Tuning a nanobody against a BlaI/MecI/CopY family regulator

The starting design is a nanobody modelled against a helical surface of a BlaI/MecI/CopY family transcriptional regulator from Lachnospiraceae. All structures here are computed, as is every verdict on whether a change helps binding, harms it or leaves it alone.

Target sequence: MQTLTRKEEQIMQAVWQIGHPCLISEILKKDTTLKRNTVAPGIITLTKKGYLKVDSIGKSMTRTGRAYAPIVTQHAYDEQQKLIQCVVDSQTTKDGILNYIQLLIDTNQADDAFRANLKEKIEK

Starting nanobody: DVQLQESGGGLVQAGGSLRLSCAASGSISRFLYMGWWRQAPGKEREFVARIFSRRFTDLADSVKGRFTISIDSAENTLALQMNRLKPEDTAVYYCFAFSRRSYWGQGTQVTVSS

Structure prediction before any mutation:
């Protein structure tokens, strides 16, 4: 998954907060610190990076412009960033993965299904 | 070995506010994850708030909109601002930190009277 610049992440935060397929005008209303000449090219880049898609349902009749919907949820993005930072902060990738698993266990974020799946993979 | 020290607990009336602090014996920036957990009498220790990599904050549903977690880099402390306190917030509050292993504080008592 490609990384986001600060502005690209700011645009995605606005899209996730809107919570439905949205126009550039709605993004600009949601975060008034964003400018159209930043958001419009940013949307193209975010679509190429696989974070957004053009909403095909809205393409025909209900609006005068394109609506964009997130492909990547905020939760999925945040969880990926946490794992990546744990790995980057570790001596090896394998150590980072183990440290992240240990963190999930120590903070009661490793439910019974996760623990069972992990055990099955170890025992193969 | 890392030591975590909580402060700022006490007795407060319902609707009041408290600010908890957690100081670390080393640089707080070394921790990947810091947070607050609490334990009421006769209950299991439960999650309150966390901050991951100084960036991602999460709060338990029961405290959302009332509590705020933050890091003060200048003071080298983790803070929990607790507003609109309720009697059910009465508990021992523990500071938690993680880098490669877990570290727990000794706890600080918060008592909210009705």
């Amino acid at each position: 998954m490609q990384t986001l610049t600060r502005k690209e992440e700011q645009i995605m935060q606005a899209v996730w907060q809107i919570g439905h397929p949205c126009l550039i005008s709605e993004i600009l209303k949601k975060d008034t610190t964003l400018k159209r000449n930043t958001v419009a090219p940013g949307i193209i880049t975010l679509t190429k990076k696989g974070y957004l898609k053009v909403d095909s349902i809205g393409k025909s009749m209900t609006r005068t412009g394109r609506a964009y919907a997130p492909i990547v949820t905020q939760h999925a993005y945040d969880e990926q960033q946490k794992l990546i930072q744990c790995v980057v902060d570790s001596q090896t990738t394998k150590d980072g993965i183990l440290n992240y698993i240990q963190l999930l266990i120590d903070t009661n974020q490793a439910d019974d299904a996760f623990r069972a799946n992990l055990k099955e993979k170890i025992e193969k | 070995d890392v030591q975590l020290q909580e402060s700022g607990g006490g007795l407060v009336q319902a609707g009041g506010s408290l600010r908890l602090s957690c100081a670390a014996s080393g640089s707080i920036s070394r921790f990947l994850y810091m947070g607050w957990w609490r334990q009421a009498p006769g209950k299991e220790r439960e999650f309150v708030a966390r901050i991951f990599s100084r960036r991602f904050t999460d709060l338990a549903d029961s405290v959302k909109g009332r509590f705020t977690i933050s890091i003060d880099s200048a003071e080298n402390t983790l803070a929990l601002q607790m507003n609109r306190l309720k009697p059910e917030d009465t508990a021992v509050y523990y500071c938690f930190a993680f880098s490669r292993r877990s570290y727990w504080g000794q706890g600080t008592q918060v008592t909210v009277s009705s």

Numbering runs sequentially along each chain. In CDR1, Leu32 rests on the target's Cys86, and Tyr33 on its Leu103 and Thr107. In CDR2, Phe52 and Phe56 flank the target's Lys82, Arg50 brings a like charge near it, and Arg55 and Asp58 form salt bridges with the target's Glu9 and Lys82. In CDR3, Phe98 and Ser102 meet the target stretch from Asn99 to Asp106. Each step changes the parent, the best nanobody so far.

What follows from changing Phe56 to Leu and Phe98 to Asp? Predicted binding is reduced. In the parent, Phe56 lies against the target's Asp78, Gln81 and Lys82, and Phe98 against its Asn99, Gln102 and Leu103. The variant has no reliable pose, and either substitution could be responsible.

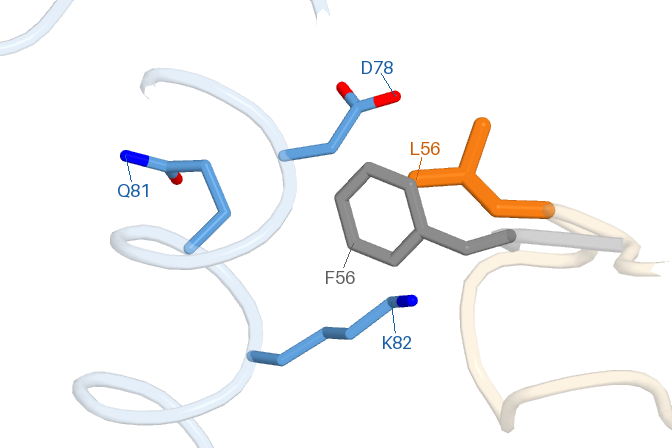
Phe56 to Leu, overlaid on the parent's pose by target Asp78, Gln81 and Lys82, with the old side chain gray, the new orange and the target blue. The close-ups each come from a single predicted structure, whose polar contacts are dashed; the text goes by what most predictions agree on, which may be fewer bonds.

How do Arg55 to His and Asp58 to Glu fare? They reduce predicted binding, and the nanobody cannot be placed confidently. Both alter salt bridges, to the target's Glu9 and Lys82. Histidine is shorter than arginine and mostly neutral, while glutamate keeps aspartate's charge but extends its reach.

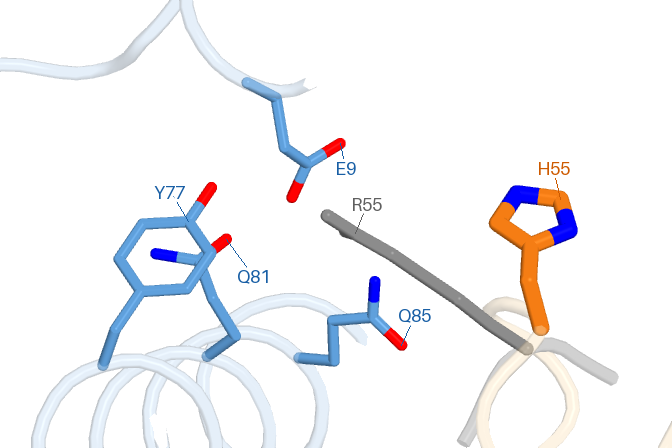
Arg55 to His, overlaid on the parent's pose near target Glu9.

What about Ser53 to Arg with Arg55 to Tyr? Again predicted binding is reduced, with no dependable pose. Ser53 only grazes the target's Gln85, but tyrosine cannot reproduce Arg55's salt bridge to target Glu9. With the previous step, this suggests that the charge matters.

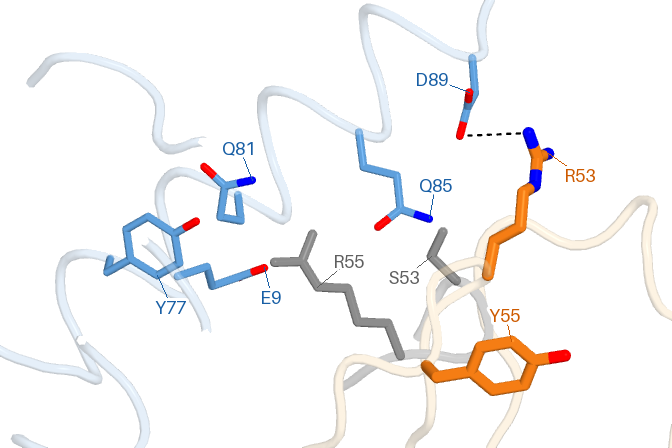
Arg55 to Tyr and Ser53 to Arg near target Glu9, Gln85 and Asp89.

Does changing Tyr33 to Trp and Ser53 to Thr matter? Predicted binding is essentially unchanged, so the parent stays. Trp33 keeps the target's Leu103 but loses Thr107, and Thr53 still just brushes its Gln85. Binder Leu32 gains target Asp89, and Arg50 no longer crowds target Lys82, so gains and losses may cancel.

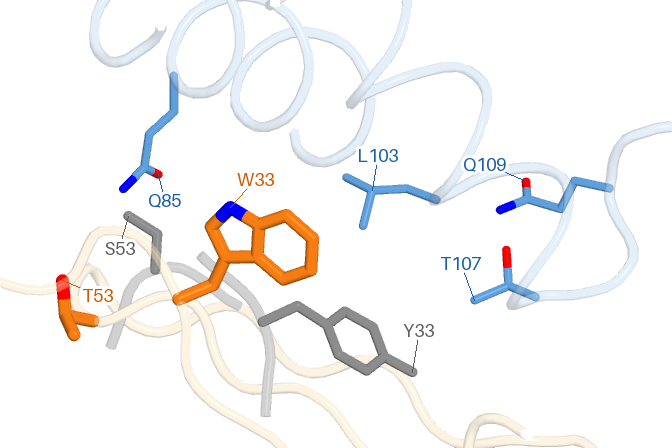
Tyr33 to Trp and Ser53 to Thr near target Gln85, Leu103 and Thr107.

What comes of Arg30 to Glu and Phe56 to Trp? Predicted binding is improved, and this variant becomes the parent. Trp56 keeps the packing on the target's Asp78, Gln81 and Lys82 and adds a hydrogen bond to Asp78, which an indole can donate and a phenyl ring cannot. Position 30 makes no lasting contact either way, though its charge reversal may contribute.

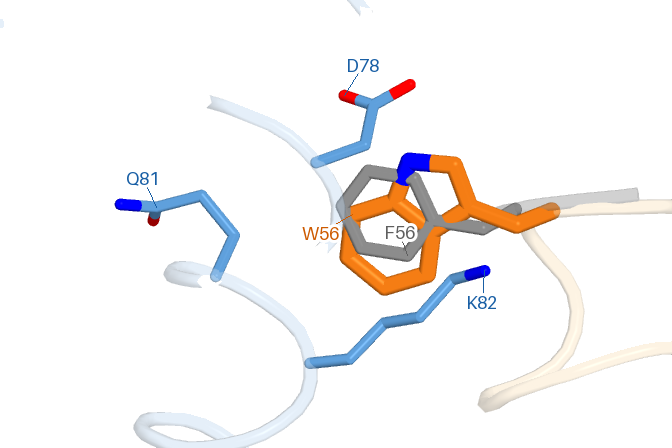
Phe56 to Trp beside target Asp78, Gln81 and Lys82.

How does the new parent take Tyr33 to Arg and Ser102 to Tyr? Predicted binding is sharply reduced, and no convincing pose emerges. Arginine puts a charge where a ring met the target's Leu103 and Thr107. Tyrosine may also be too bulky to copy serine's hydrogen bond to target Asp106.

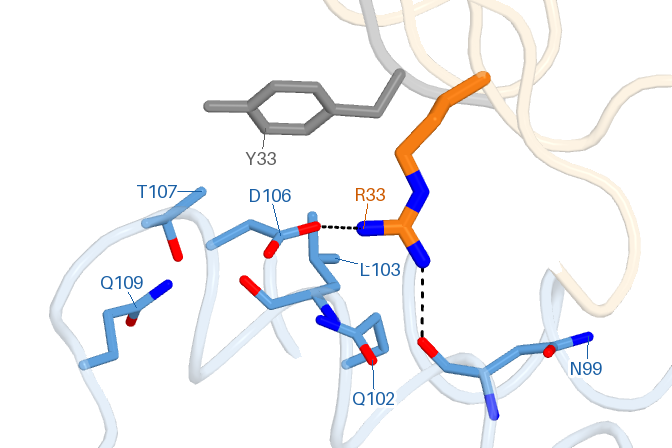
Tyr33 to Arg near target Leu103, Asp106 and Thr107.

What happens with Ser53 to Tyr and Ser102 to Lys? The pair reduces predicted binding. Tyr53 gains packing and a hydrogen bond at the target's Asp89, and Lys102 forms a salt bridge with its Asp106. However, the nanobody shifts, pulling its Tyr33, Trp37 and Phe96 off target Thr107. The new bonds apparently do not repay the rearrangement.

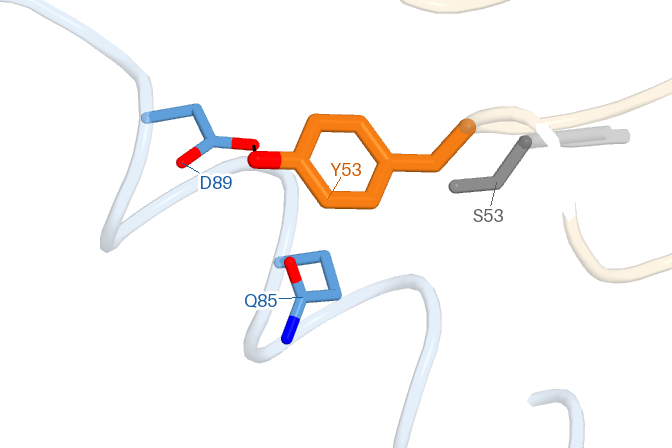
Ser53 to Tyr beside target Gln85 and Asp89.

Where do Phe52 to Ile and Phe98 to Lys lead? Predicted binding is greatly improved, and both changes are carried forward. Ile52 keeps the target's Leu103 but leaves Lys82, while Lys98 keeps only its Gln102. The pose shifts: binder Leu32 trades target Cys86 for Asn99 and Gln102, and Tyr33 leaves Thr107 and hydrogen-bonds to Asp106. Removing two rigid rings may let CDR1 settle better, though neither change is tested alone.

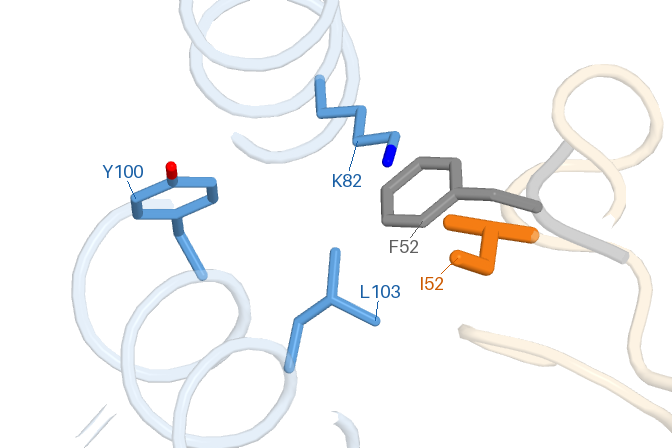
Phe52 to Ile near target Lys82, Tyr100 and Leu103.

What is the effect of Leu32 to His and Trp56 to Ala? Predicted binding is heavily reduced, leaving the placement uncertain. Histidine is more polar than the leucine lying on the target's Asn99, Gln102 and Leu103. Alanine is too small to span the target's Asp78, Gln81, Lys82 and Gln85, as Trp56 now does.

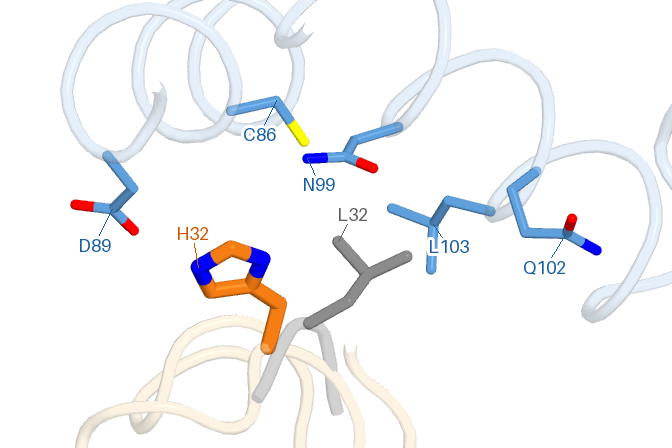
Leu32 to His, overlaid on the parent's pose near target Asn99, Gln102 and Leu103.

How do Arg50 to Leu and Ile52 to Leu turn out? They reduce predicted binding severely. Leu50 adds the target's Leu103 to arginine's contact with Thr107, while Leu52 moves from Leu103 to Lys82, Gln85 and Cys86. In the shifted pose, binder Leu32 and Lys98 lose target Gln102, and Tyr33 stops packing on Asp106, which may outweigh the new packing.

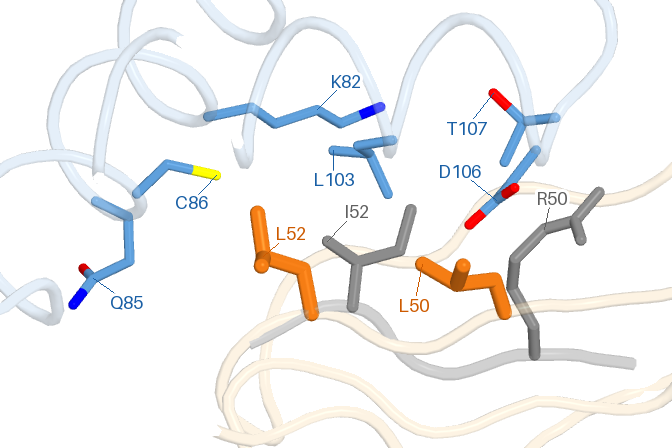
Ile52 to Leu and Arg50 to Leu near target Lys82, Cys86, Leu103 and Thr107.

What results from Tyr33 to Arg and Lys98 to Ser? Predicted binding is much reduced, without a trustworthy pose. Arginine could in principle pair with the target's Asp106, but it lacks the ring that tyrosine lays on Leu103. Serine probably falls short of the target's Gln102, which lysine reaches.

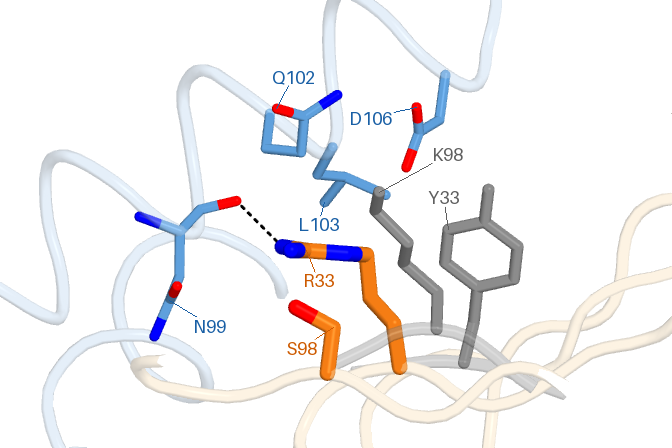
Tyr33 to Arg and Lys98 to Ser near target Gln102, Leu103 and Asp106.

And Leu32 to Phe with Arg50 to Lys? Predicted binding is greatly reduced, and the pose is unresolved. Phenylalanine may fit poorly where leucine meets the target's Asn99, Gln102 and Leu103. Lysine preserves the charge beside target Thr107, but not arginine's flat guanidinium group.

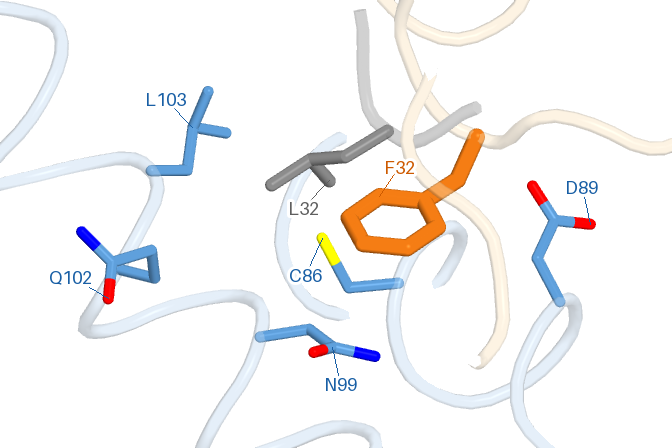
Leu32 to Phe near target Asn99, Gln102 and Leu103.

What do Arg54 to Ser and Trp56 to Phe do? They strongly reduce predicted binding. Ser54 gives up arginine's glancing contact with the target's Gln85 and Asp89, and Phe56 no longer covers Gln85. The nanobody shifts, its Leu32 slipping from target Gln102 back to Cys86 and its Tyr33 losing Asp106.

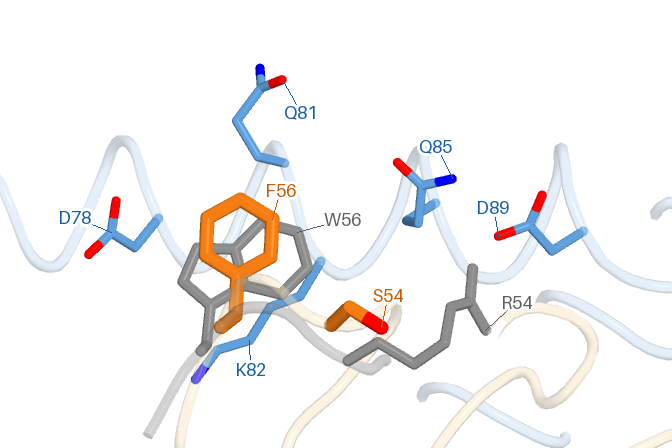
Trp56 to Phe and Arg54 to Ser near target Asp78, Lys82, Gln85 and Asp89.

How does Arg50 to Lys fare alongside Lys98 to Thr? Predicted binding is reduced by a wide margin. The parent's side chains reach the target's Thr107 and Gln102, respectively, and both replacements are shorter. With no credible pose, the contacts cannot show which matters more.

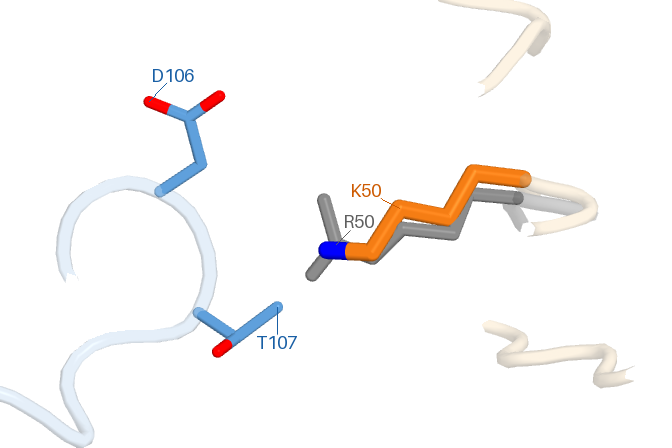
Arg50 to Lys near target Asp106 and Thr107.

What if Ser53 to Gly accompanies Trp56 to Phe? Predicted binding is reduced. Gly53 only skims the target's Gln85, and Phe56 again fails to cover it. Binder Leu32 and Tyr33 once more lose target Gln102 and Asp106. Seeing this shift in two Phe56 variants suggests that tryptophan helps hold the parent's pose.

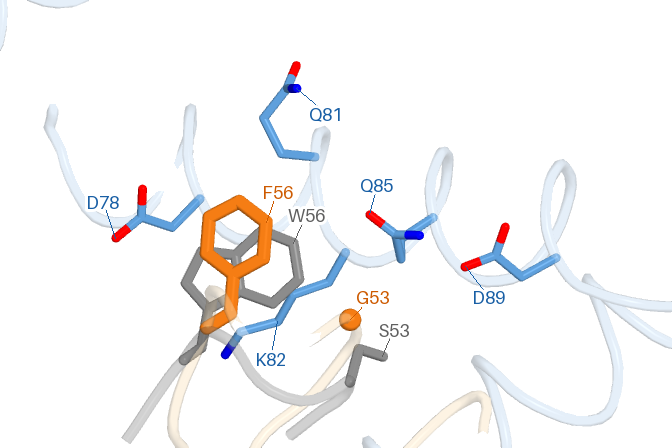
Trp56 to Phe and Ser53 to Gly near target Asp78, Lys82 and Gln85.

What follows Tyr33 to Lys and Ser53 to Ala? A large reduction in predicted binding, with no settled pose. Ser53 makes only marginal contact, so the likelier cause is removing tyrosine's ring from the target's Leu103 and its hydroxyl from Asp106.

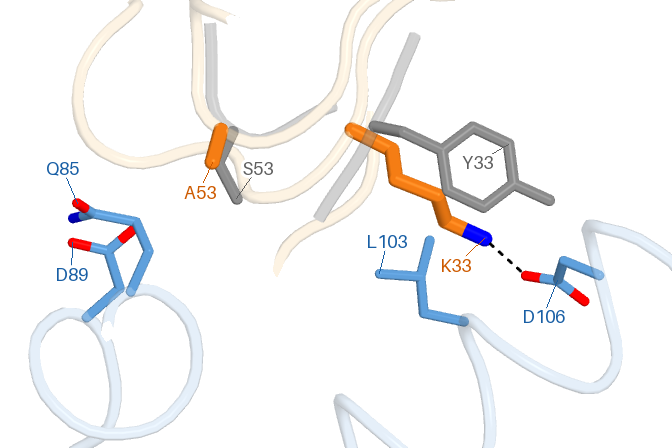
Tyr33 to Lys and Ser53 to Ala near target Gln85, Leu103 and Asp106.

How about Trp56 to Phe and Lys98 to Phe? Predicted binding is markedly reduced, and the binding position is unclear. Both restore starting residues, shrinking the ring near the target's Gln85 and returning one beside its Gln102. What suited the starting pose may not suit a design containing Ile52.

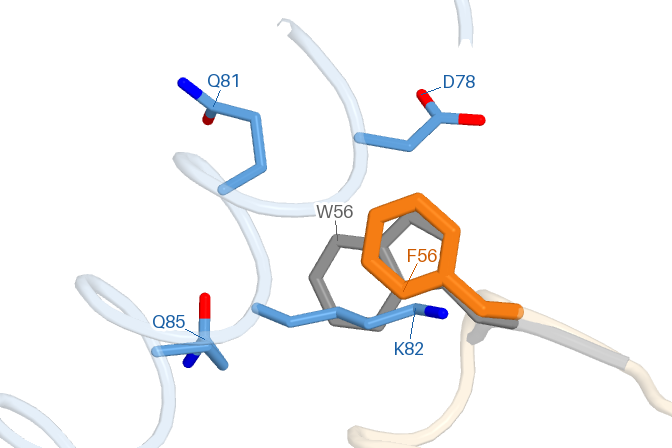
Trp56 to Phe near target Asp78, Gln81, Lys82 and Gln85.

The best design carries Arg30 to Glu, Phe52 to Ile, Phe56 to Trp and Phe98 to Lys. Its predicted binding is greatly improved over the start, although the modelled interface is only moderately confident.

Final nanobody: DVQLQESGGGLVQAGGSLRLSCAASGSISEFLYMGWWRQAPGKEREFVARIISRRWTDLADSVKGRFTISIDSAENTLALQMNRLKPEDTAVYYCFAKSRRSYWGQGTQVTVSS

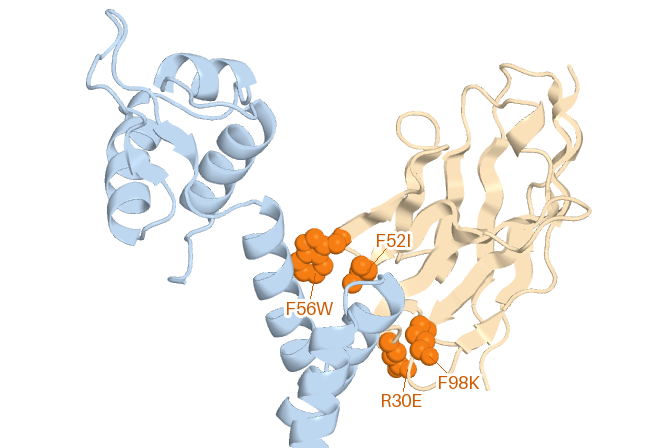
The final complex, with the target pale blue, the nanobody pale orange and the changed side chains as orange spheres.

The predictions favor tryptophan at binder position 56, across the target's Asp78, Gln81, Lys82 and Gln85, and arginine at 55, paired with its Glu9. Around the target's Leu103, they favor leucine at 32, isoleucine at 52 and an aromatic ring at 33, where tyrosine also hydrogen-bonds to Asp106. Long side chains complete the interface, with Lys98 on the target's Gln102 and Arg50 on its Thr107.

They disfavor smaller residues at 56, positive charge at 33, replacing Arg50, Arg55 or Lys98, and adding contacts at the cost of the overall fit. Because every change was tested in a pair, these preferences for single positions remain inferences.